The target is a TKL protein kinase from Phytophthora.

Target sequence: MKETDNSYVSVWEDPQLIALRLNANEIEDVRKIGGGAFADVWLVKYRGTQLFASKRLRKMQETQQNTHRFVEEIKMASKFDHPNIVMLVGAAWTIESELQALSEYMVGGDLREFLIYPHTPRTWTDRKLQIATDVIEALVYLHSFNPSVVHRDLKSRNILLSKEMQAKMTDFGVSRIMSEENTMTQGVGTSRWEAPEVLAGKEDYNQAADIFSFGVVRSIRSR

Starting binder sequence: SLSLENLDPRDLIKFPKSVIKLLRELRKQGNDDLIEEFDERMDAIEEKAKKAVEKTDDAEEIKEIIKKFFEEAAEAFREAKEKLQ

The predicted pose of the binder on its target:
């Protein structure tokens, strides 16, 4: 349904988000475990026993546009069910500015931290080959959708490791369905405005680069 | 070799699986030096393509860069496979 003006659906009115809703009162903050320019990630305890990761927009980033993007990220992630994609557990809020996305807690942290850790071998090991395989399996899954899903920001910080060192893909804030409605594509990594056909071509390169997931593992191996 | 005219994701994904299989075989044989040689060559191919894509405002040129990227990767794969014992 399209309204006559610009419009967006608040978290209180979005049926898909409501279906994912968890009781915020059952979520207890433990500690901050990560973050970036737009969001912080917290370790939380749900119902006193289960540990999850909670992603939240930073206060200075709580614009209407960023909140809409975060809601779309949650809804995109909720579509996936694969062992090499970090599972979205649900969403919780008391007010719209307190929206948090809960996902499985990946004890091993992100792949970048693993690769630059001083005791991690710089060479290809059986573990790194298995991590590359795990990432490829996630990409096969995403590309099997009709239409295909493209991550568009695949990097070692967006690959998380379980306690068993199983790799899982996360952070679908810039992911796109290939047959999107058309009008314009906005890439988070783009620092300037470019013609639509050039942006589309750079998106095609990003999709091709996704396919070489072992490149993500290799591109930071020597730090 | 891979088809480069249409970038069908289903066809392109077979190349990375073949590469992983090759690397596993080389590692099983103890050929870690060959794995590192292939890895370094692939890094160079990827860096070259990335820089070329970043420099251009021409959509047709980007298509050619992607095509060359896959051609160079396929060649690197074939050369590494020829060294398999």
């Amino acid at each position: 349904m399209k309204e006559t003006d610009n419009s967006y659906v608040s978290v209180w009115e979005d049926p898909q988000l409501i279906a994912l809703r968890l009781n915020a009162n059952e979520i207890e903050d433990v500690r901050k475990i990560g973050g970036g320019a737009f969001a912080d990630v917290w370790l939380v305890k749900y119902r006193g026993t289960q540990l999850f990761a909670s992603k939240r927009l930073r206060k200075m980033q709580e614009t209407q546009q960023n909140t809409h993007r975060f809601v779309e990220e949650i809804k995109m992630a909720s579509k996936f069910d694969h062992p090499n994609i970090v599972m979205l557990v649900g969403a919780a809020w008391t007010i719209e500015s307190e929206l948090q996305a809960l996902s499985e807690y990946m004890v091993g942290g992100d792949l970048r931290e693993f690769l630059i850790y001083p005791h991690t071998p710089r060479t290809w090991t059986d573990r790194k080959l298995q991590i590359a395989t795990d990432v490829i399996e996630a990409l096969v899954y995403l590309h099997s959708f009709n239409p295909s899903v493209v991550h568009r920001d695949l990097k070692s910080r967006n690959i998380l490791l379980s306690k068993e060192m199983q790799a899982k893909m996360t952070d679908f804030g810039v992911s796109r369905i290939m047959s999107e409605e058309n009008t314009m594509t906005q890439g988070v990594g783009t620092s300037r405005w470019e013609a639509p056909e050039v942006l589309a071509g750079k998106e095609d390169y990003n999709q091709a680069a996704d396919i070489f997931s072992f490149g993500v593992v290799r591109s930071i191996r020597s730090r | 070799s891979l088809s480069l005219e249409n970038l069908d994701p289903r066809d392109l994904i077979k190349f990375p699986k073949s590469v992983i299989k090759l690397l596993r075989e080389l590692r099983k044989q103890g050929n870690d030096d060959l794995i590192e040689e292939f890895d370094e060559r692939m890094d160079a191919i990827e860096e070259k393509a990335k820089k070329a894509v970043e420099k251009t405002d021409d959509a047709e040129e980007i298509k050619e860069i992607i095509k060359k990227f896959f051609e160079e990767a396929a060649e690197a794969f074939r050369e590494a496979k020829e060294k398999l014992q």

All structures and binding effects described here are computed, and none has been measured.

## Mutant 1: L23F and R27P

Bearing the L23F and R27P substitutions in helix 1, the binder is predicted to bind far less strongly than its parent, the starting design. Originally, L23 rests against target L129, while R27 forms a salt bridge with target D126, hydrogen-bonds to the W124 backbone and touches T125 and L129. The mutant cannot be placed reliably on the target. Proline cannot make arginine's polar contacts and tends to break helices, while phenylalanine may crowd the site, but their effects are not separated. Both substitutions are dropped.

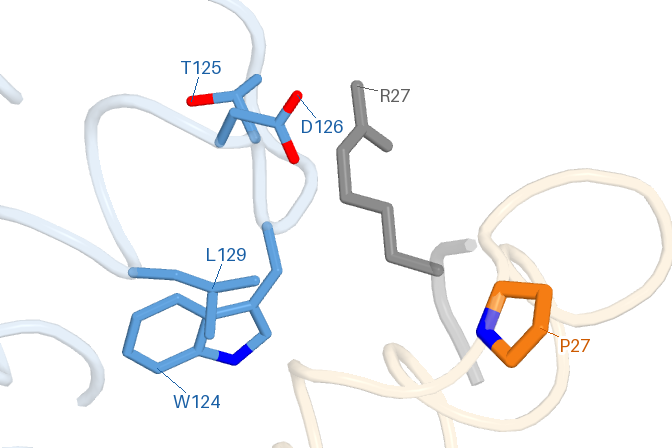
R27P is shown near target W124, T125, D126 and L129, with the mutant laid onto the parent's pose, the old side chain in gray, the new one in orange and target residues in blue. In every panel, a dashed line is a polar contact in that particular model; some don't hold up in repeat predictions, and the text doesn't count them.

## Mutant 2: D43E

The expected effect of D43E on affinity is negligible. In helix 2, D43 forms a salt bridge with target R218, whereas the longer glutamate lies against target R221 and pairs with it instead. Exchanging one arginine partner for another appears to be an even trade, and the parent keeps D43.

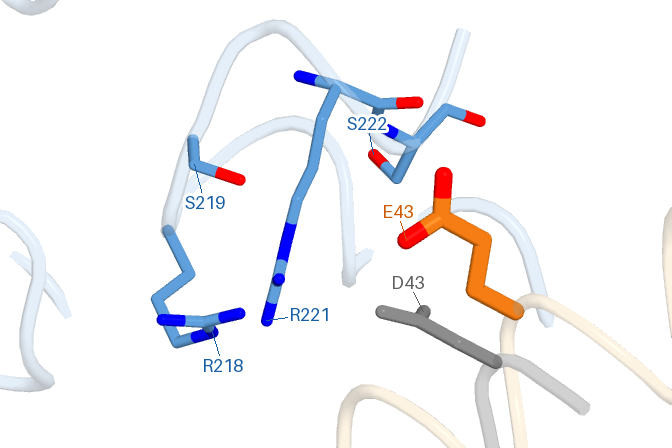
D43E is shown with target R218, S219, R221 and S222.

## Mutant 3: I66M

The I66M variant is modelled to engage the target more strongly than the parent does. In helix 3, I66 contacts target D204 and Y205, and methionine retains only Y205. In helix 1, P16, V19 and I20 lose contact with target I211, F214 and I136, respectively. These losses do not explain the gain, although a flexible, unbranched side chain may fit more easily here. I66M joins the parent.

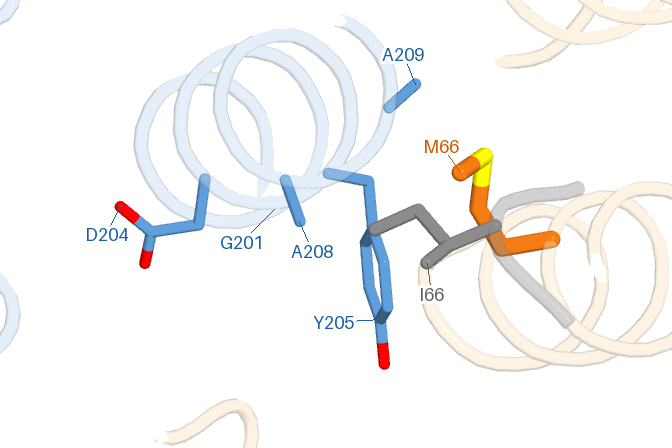
I66M is shown with target G201, D204, Y205, A208 and A209.

## Mutant 4: A73L

With A73L, predicted affinity goes down. The small A73 in helix 3 sits against target F212, but leucine finds no lasting partner and the binder moves. Binder L2 loses F212, and P9 trades target M178 and a backbone hydrogen bond with H143 for Q207. Binder K17 gains a salt bridge with target E137. Leucine is probably too bulky for the original arrangement, and A73 stays.

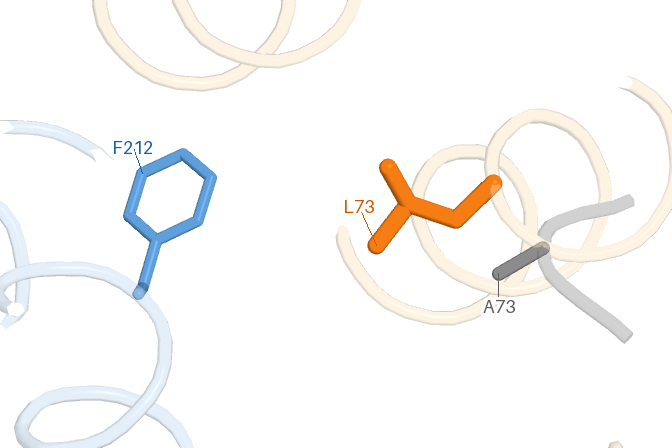
A73L is shown with target F212.

## Mutant 5: D39S

Bearing the D39S substitution, the binder is expected to bind far less strongly. In helix 2, D39 hydrogen-bonds to target W124 and lies against R221, forming a salt bridge with it. With serine, no dependable binding arrangement emerges. Serine is shorter and uncharged, so it probably cannot link these target residues as the carboxylate does. D39 is retained.

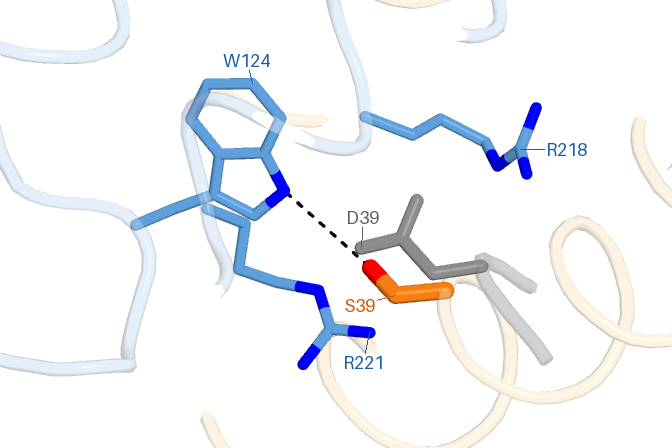
D39S is shown with target W124, R218 and R221.

## Mutant 6: L2K

The predicted effect of L2K on affinity is strongly detrimental. L2, in the binder's N-terminal loop, lies against target F212, while the lysine mutant has no well-defined position on the target. Bringing a charge to this hydrophobic contact plausibly carries a high desolvation cost. The parent keeps L2.

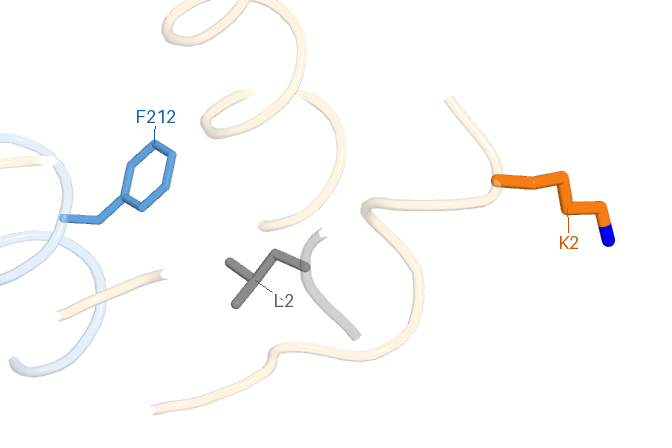
L2K is shown beside target F212, with the mutant laid onto the parent's pose.

## Mutant 7: P16M

The P16M variant is computed to engage the target more strongly than the parent does. P16, within helix 1, touches target I136, F212 and F214, whereas methionine contacts only F214 as the binder repositions. Binder K17 gains a salt bridge with target E137, A59 reaches L199, and P9 exchanges H143 for Q207. Binder L2 leaves F212, so that contact appears dispensable in this arrangement.

Replacing proline may regularize the helix while supplying an adaptable hydrophobic side chain. Several of the same contact changes accompany A73L, so they are unlikely to explain the gain alone. P16M is carried forward with I66M.

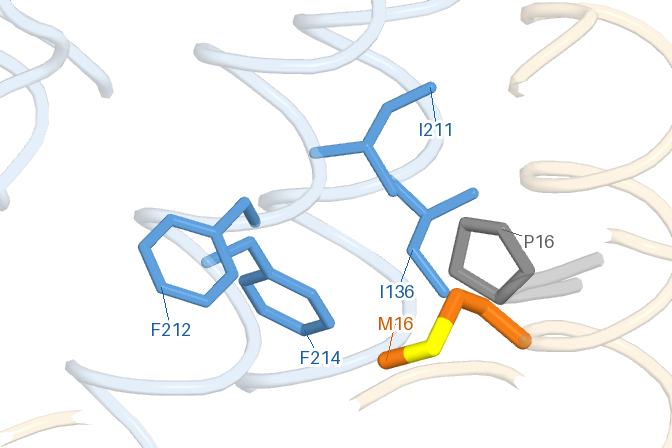
P16M is shown with target I136, I211, F212 and F214.

## Mutant 8: K17E

For K17E, the calculation points to lower affinity. In helix 1, K17 rests against target I136 and pairs with E137. Glutamate preserves the I136 contact but puts a negative charge beside E137, and binder A59 loses target L199. Turning attraction into repulsion is the likely cause, and K17 stays.

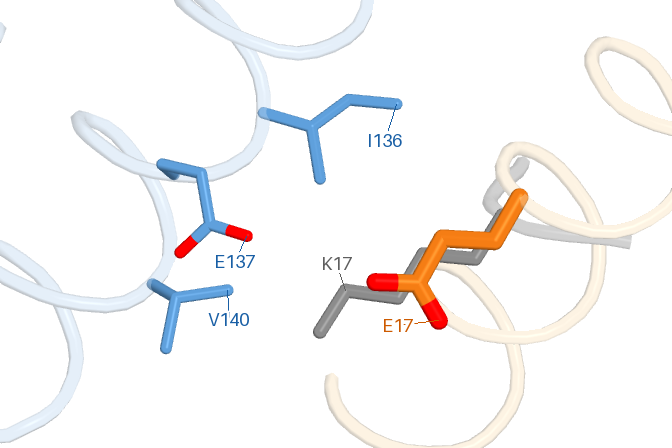
K17E is shown with target I136, E137 and V140.

## Mutant 9: D57Y

Bearing the D57Y substitution, the binder is predicted to bind far less strongly. D57, in the loop between helices 2 and 3, has no persistent partner on the target. Tyrosine meets target R192 and W193, but with the binder in a different orientation. The new aromatic contacts may come at the expense of a better overall fit, and the substitution is discarded.

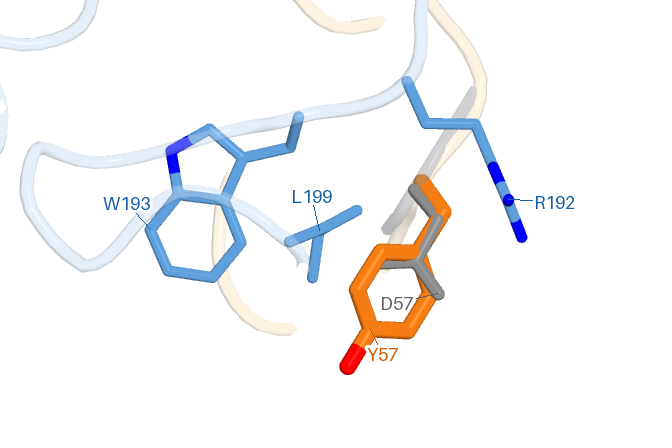
D57Y is shown with target R192, W193 and L199, with the parent laid onto the new pose.

## Mutant 10: F69Y and F70Y

The computed effect of F69Y and F70Y on affinity is beneficial. In the parent's helix 3, F69 contacts target F212, and F70 contacts I211 and F212. In the mutant, Y69 lies against target W193 and F214, while Y70 touches I211 and F214 and hydrogen-bonds to the I211 backbone. Binder P9, V19 and A49 gain target H143, F214 and W193, respectively, and K63 loses Y205.

Tyrosine preserves the aromatic ring and adds a hydroxyl, which probably suits a hydrophobic surface with accessible backbone groups. Neither substitution is tested alone, so the gain belongs to the pair. Both enter the parent.

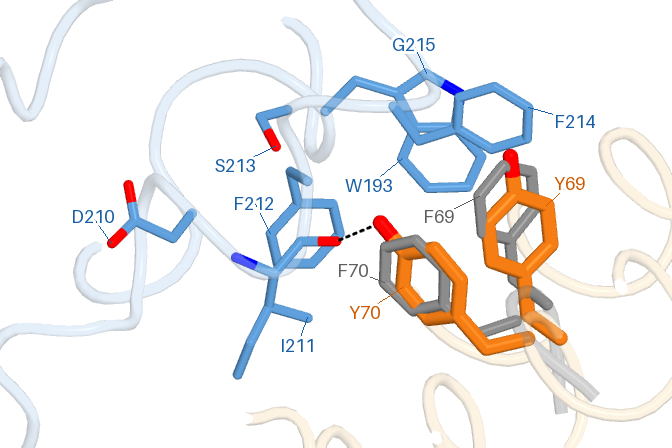
F69Y and F70Y are shown with target W193, D210, I211, F212, S213, F214 and G215.

## Mutant 11: S3N

The S3N variant is expected to engage the target less strongly than the parent does. Neither serine nor asparagine maintains a target contact from this position in the N-terminal loop. Elsewhere, binder P9, A49 and V53 lose target Q207, W193 and R192, respectively. The effect seems indirect, and the contacts do not reveal how it arises. S3 is retained.

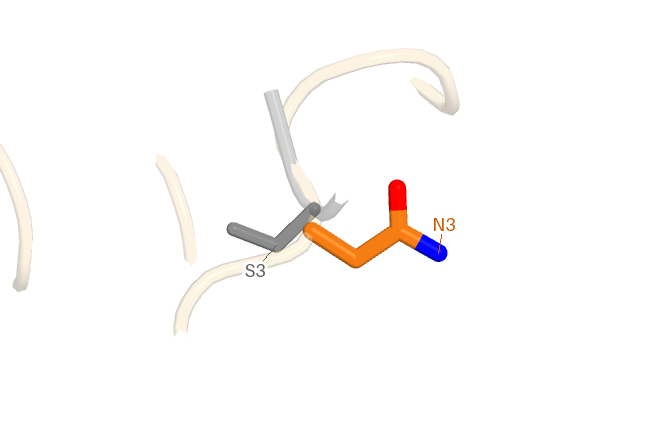
S3N is shown, with no target residue close enough to be drawn.

## Mutant 12: D11P

With D11P, predicted affinity falls sharply. Position 11, early in helix 1, stays clear of the target with either side chain, yet the binder is displaced. Binder L7 loses target I211, and A49 and K50 lose W193, while K50 gains F212 and M66 gains A208. Proline lacks a backbone amide hydrogen and may distort the start of the helix, moving the residues that do make contact. D11 stays.

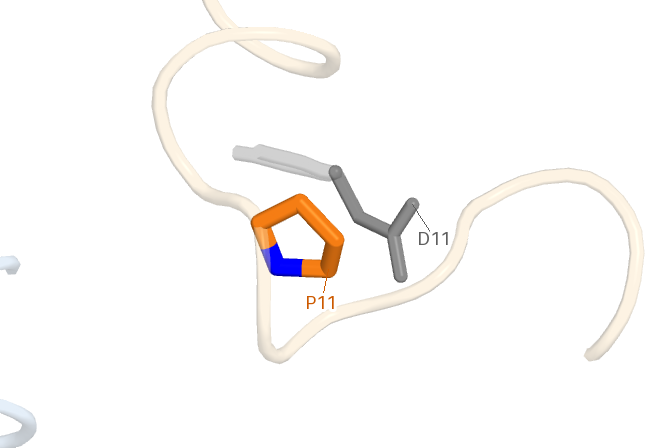
D11P is shown, with no target residue near enough to appear.

## Mutant 13: I20H and R24Q

Bearing the I20H and R24Q substitutions in helix 1, the binder is modelled to bind far less strongly. In the parent, I20 sits against target L129 and A132, and R24 lies along L129 and hydrogen-bonds to T133. The mutant docks differently, with H20 only grazing target D126 and L129, and Q24 disengaged. Histidine's polarity and glutamine's shorter reach could each contribute, and both substitutions are dropped.

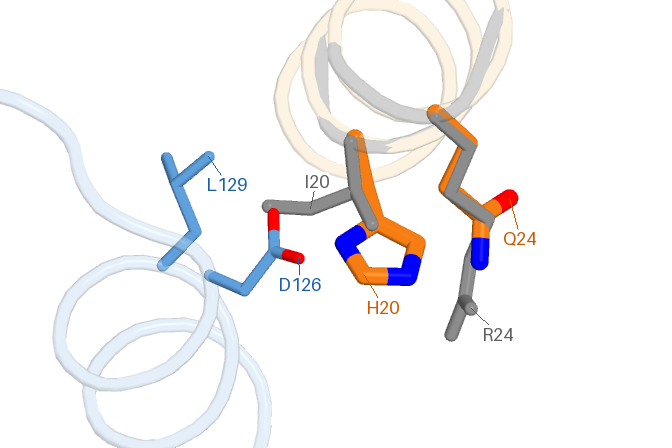
I20H and R24Q are shown with target D126 and L129, with the parent laid onto the new pose.

## Mutant 14: M42F

The expected effect of M42F on affinity is detrimental. In helix 2, M42 rests against target R218. Phenylalanine keeps this contact and adds F214, but binder L7, P9 and V53 lose target I211, H143 and R192, respectively. The rigid ring may gain its local contact by disturbing the wider fit. The parent keeps M42.

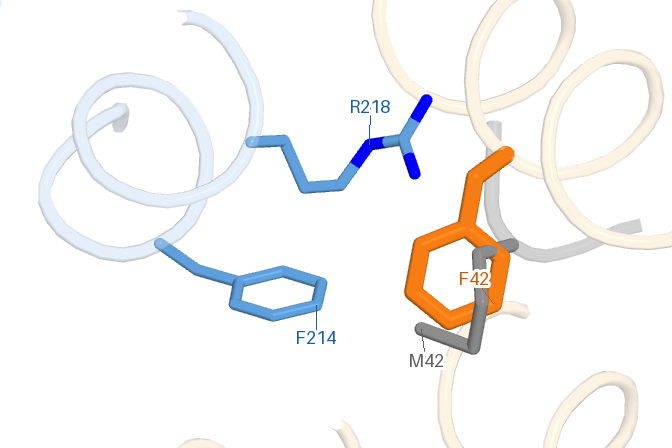
M42F is shown with target F214 and R218.

## Mutant 15: M16L

The M16L variant is predicted to engage the target less strongly than the parent does. In helix 1, M16 now contacts target I136, S213, F214 and V217, and leucine touches the same residues. Binder M42 gains F214, but I13 loses target V140, K17 loses its salt bridge with E137, and E54 loses a backbone hydrogen bond with R192. Since methionine fares better than both proline and leucine, its length and flexibility probably matter beyond hydrophobicity alone. M16 stays.

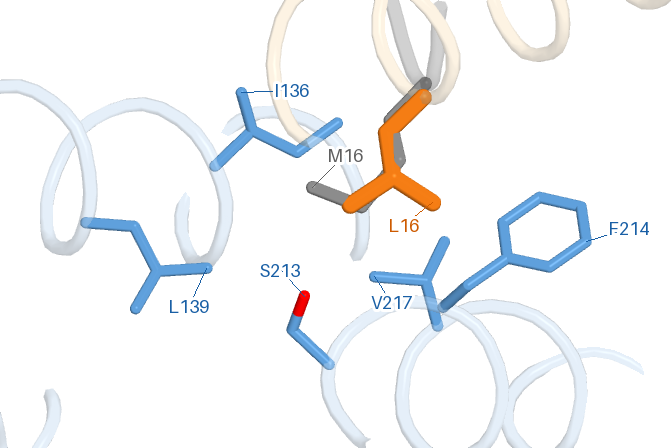
M16L is shown with target I136, L139, S213, F214 and V217.

## Mutant 16: A49I

For A49I, computed affinity is lower than the parent's. A49 in helix 2 lies against target W193, a contact that isoleucine does not sustain. Binder M66 also loses W193, and V53 and E54 lose R192, although M42 gains F214. The larger, branched side chain probably prevents a close approach to this patch, and A49 is retained.

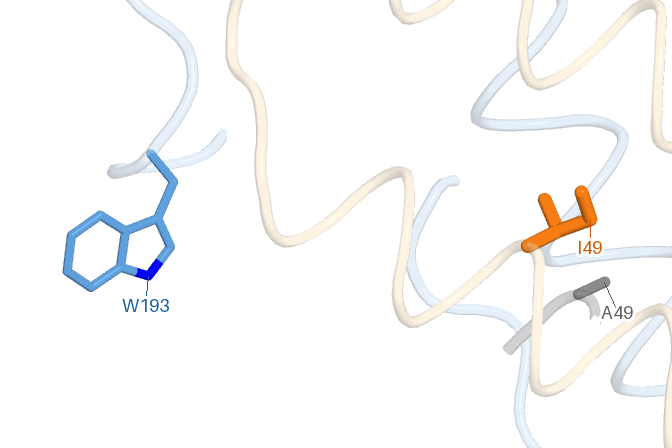
A49I is shown with target W193.

## What the predictions favor

The best design is mutant 10, which carries P16M, I66M, F69Y and F70Y. It has a confidently modelled interface and is predicted to bind far more strongly than the starting design.

Final binder sequence: SLSLENLDPRDLIKFMKSVIKLLRELRKQGNDDLIEEFDERMDAIEEKAKKAVEKTDDAEEIKEIMKKYYEEAAEAFREAKEKLQ

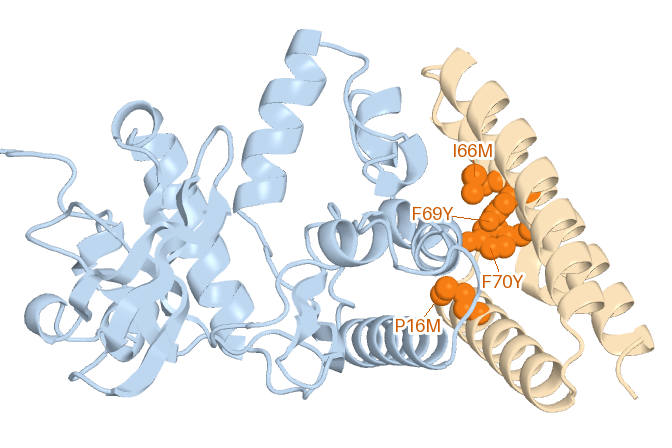
The whole final complex is shown with the target in pale blue, the binder in pale orange and the side chains that differ from the start as orange spheres.

The predictions favor flexible and aromatic side chains against the target's hydrophobic surface. Binder M16 fits among target I136, S213, F214 and V217, and M66 meets W193, I211 and F212. The Y69 and Y70 pair covers target W193, I211 and F214, adding a hydrogen bond to the I211 backbone.

Around this surface, the models favor complementary charges. Binder D39 links target W124 to R218 and R221, and E36, D43 and E46 add acidic partners for these arginines, with glutamate also tolerated at 43. Binder K17 supplies a positive charge opposite target E137. Along target residues 124 to 133, the hydrophobic I20 and L23 and the arginines at 24 and 27 appear worth keeping, although they are tested only in pairs.

The predictions disfavor added bulk at binder positions 42, 49, 57 and 73, leucine at 16, and proline at 11 or 16. They also argue against removing the charge at 39, reversing it at 17 or introducing lysine at 2. Even positions that do not touch the target, such as 3 and 11, call for care, because substitutions there can cost contacts elsewhere in the modelled interface.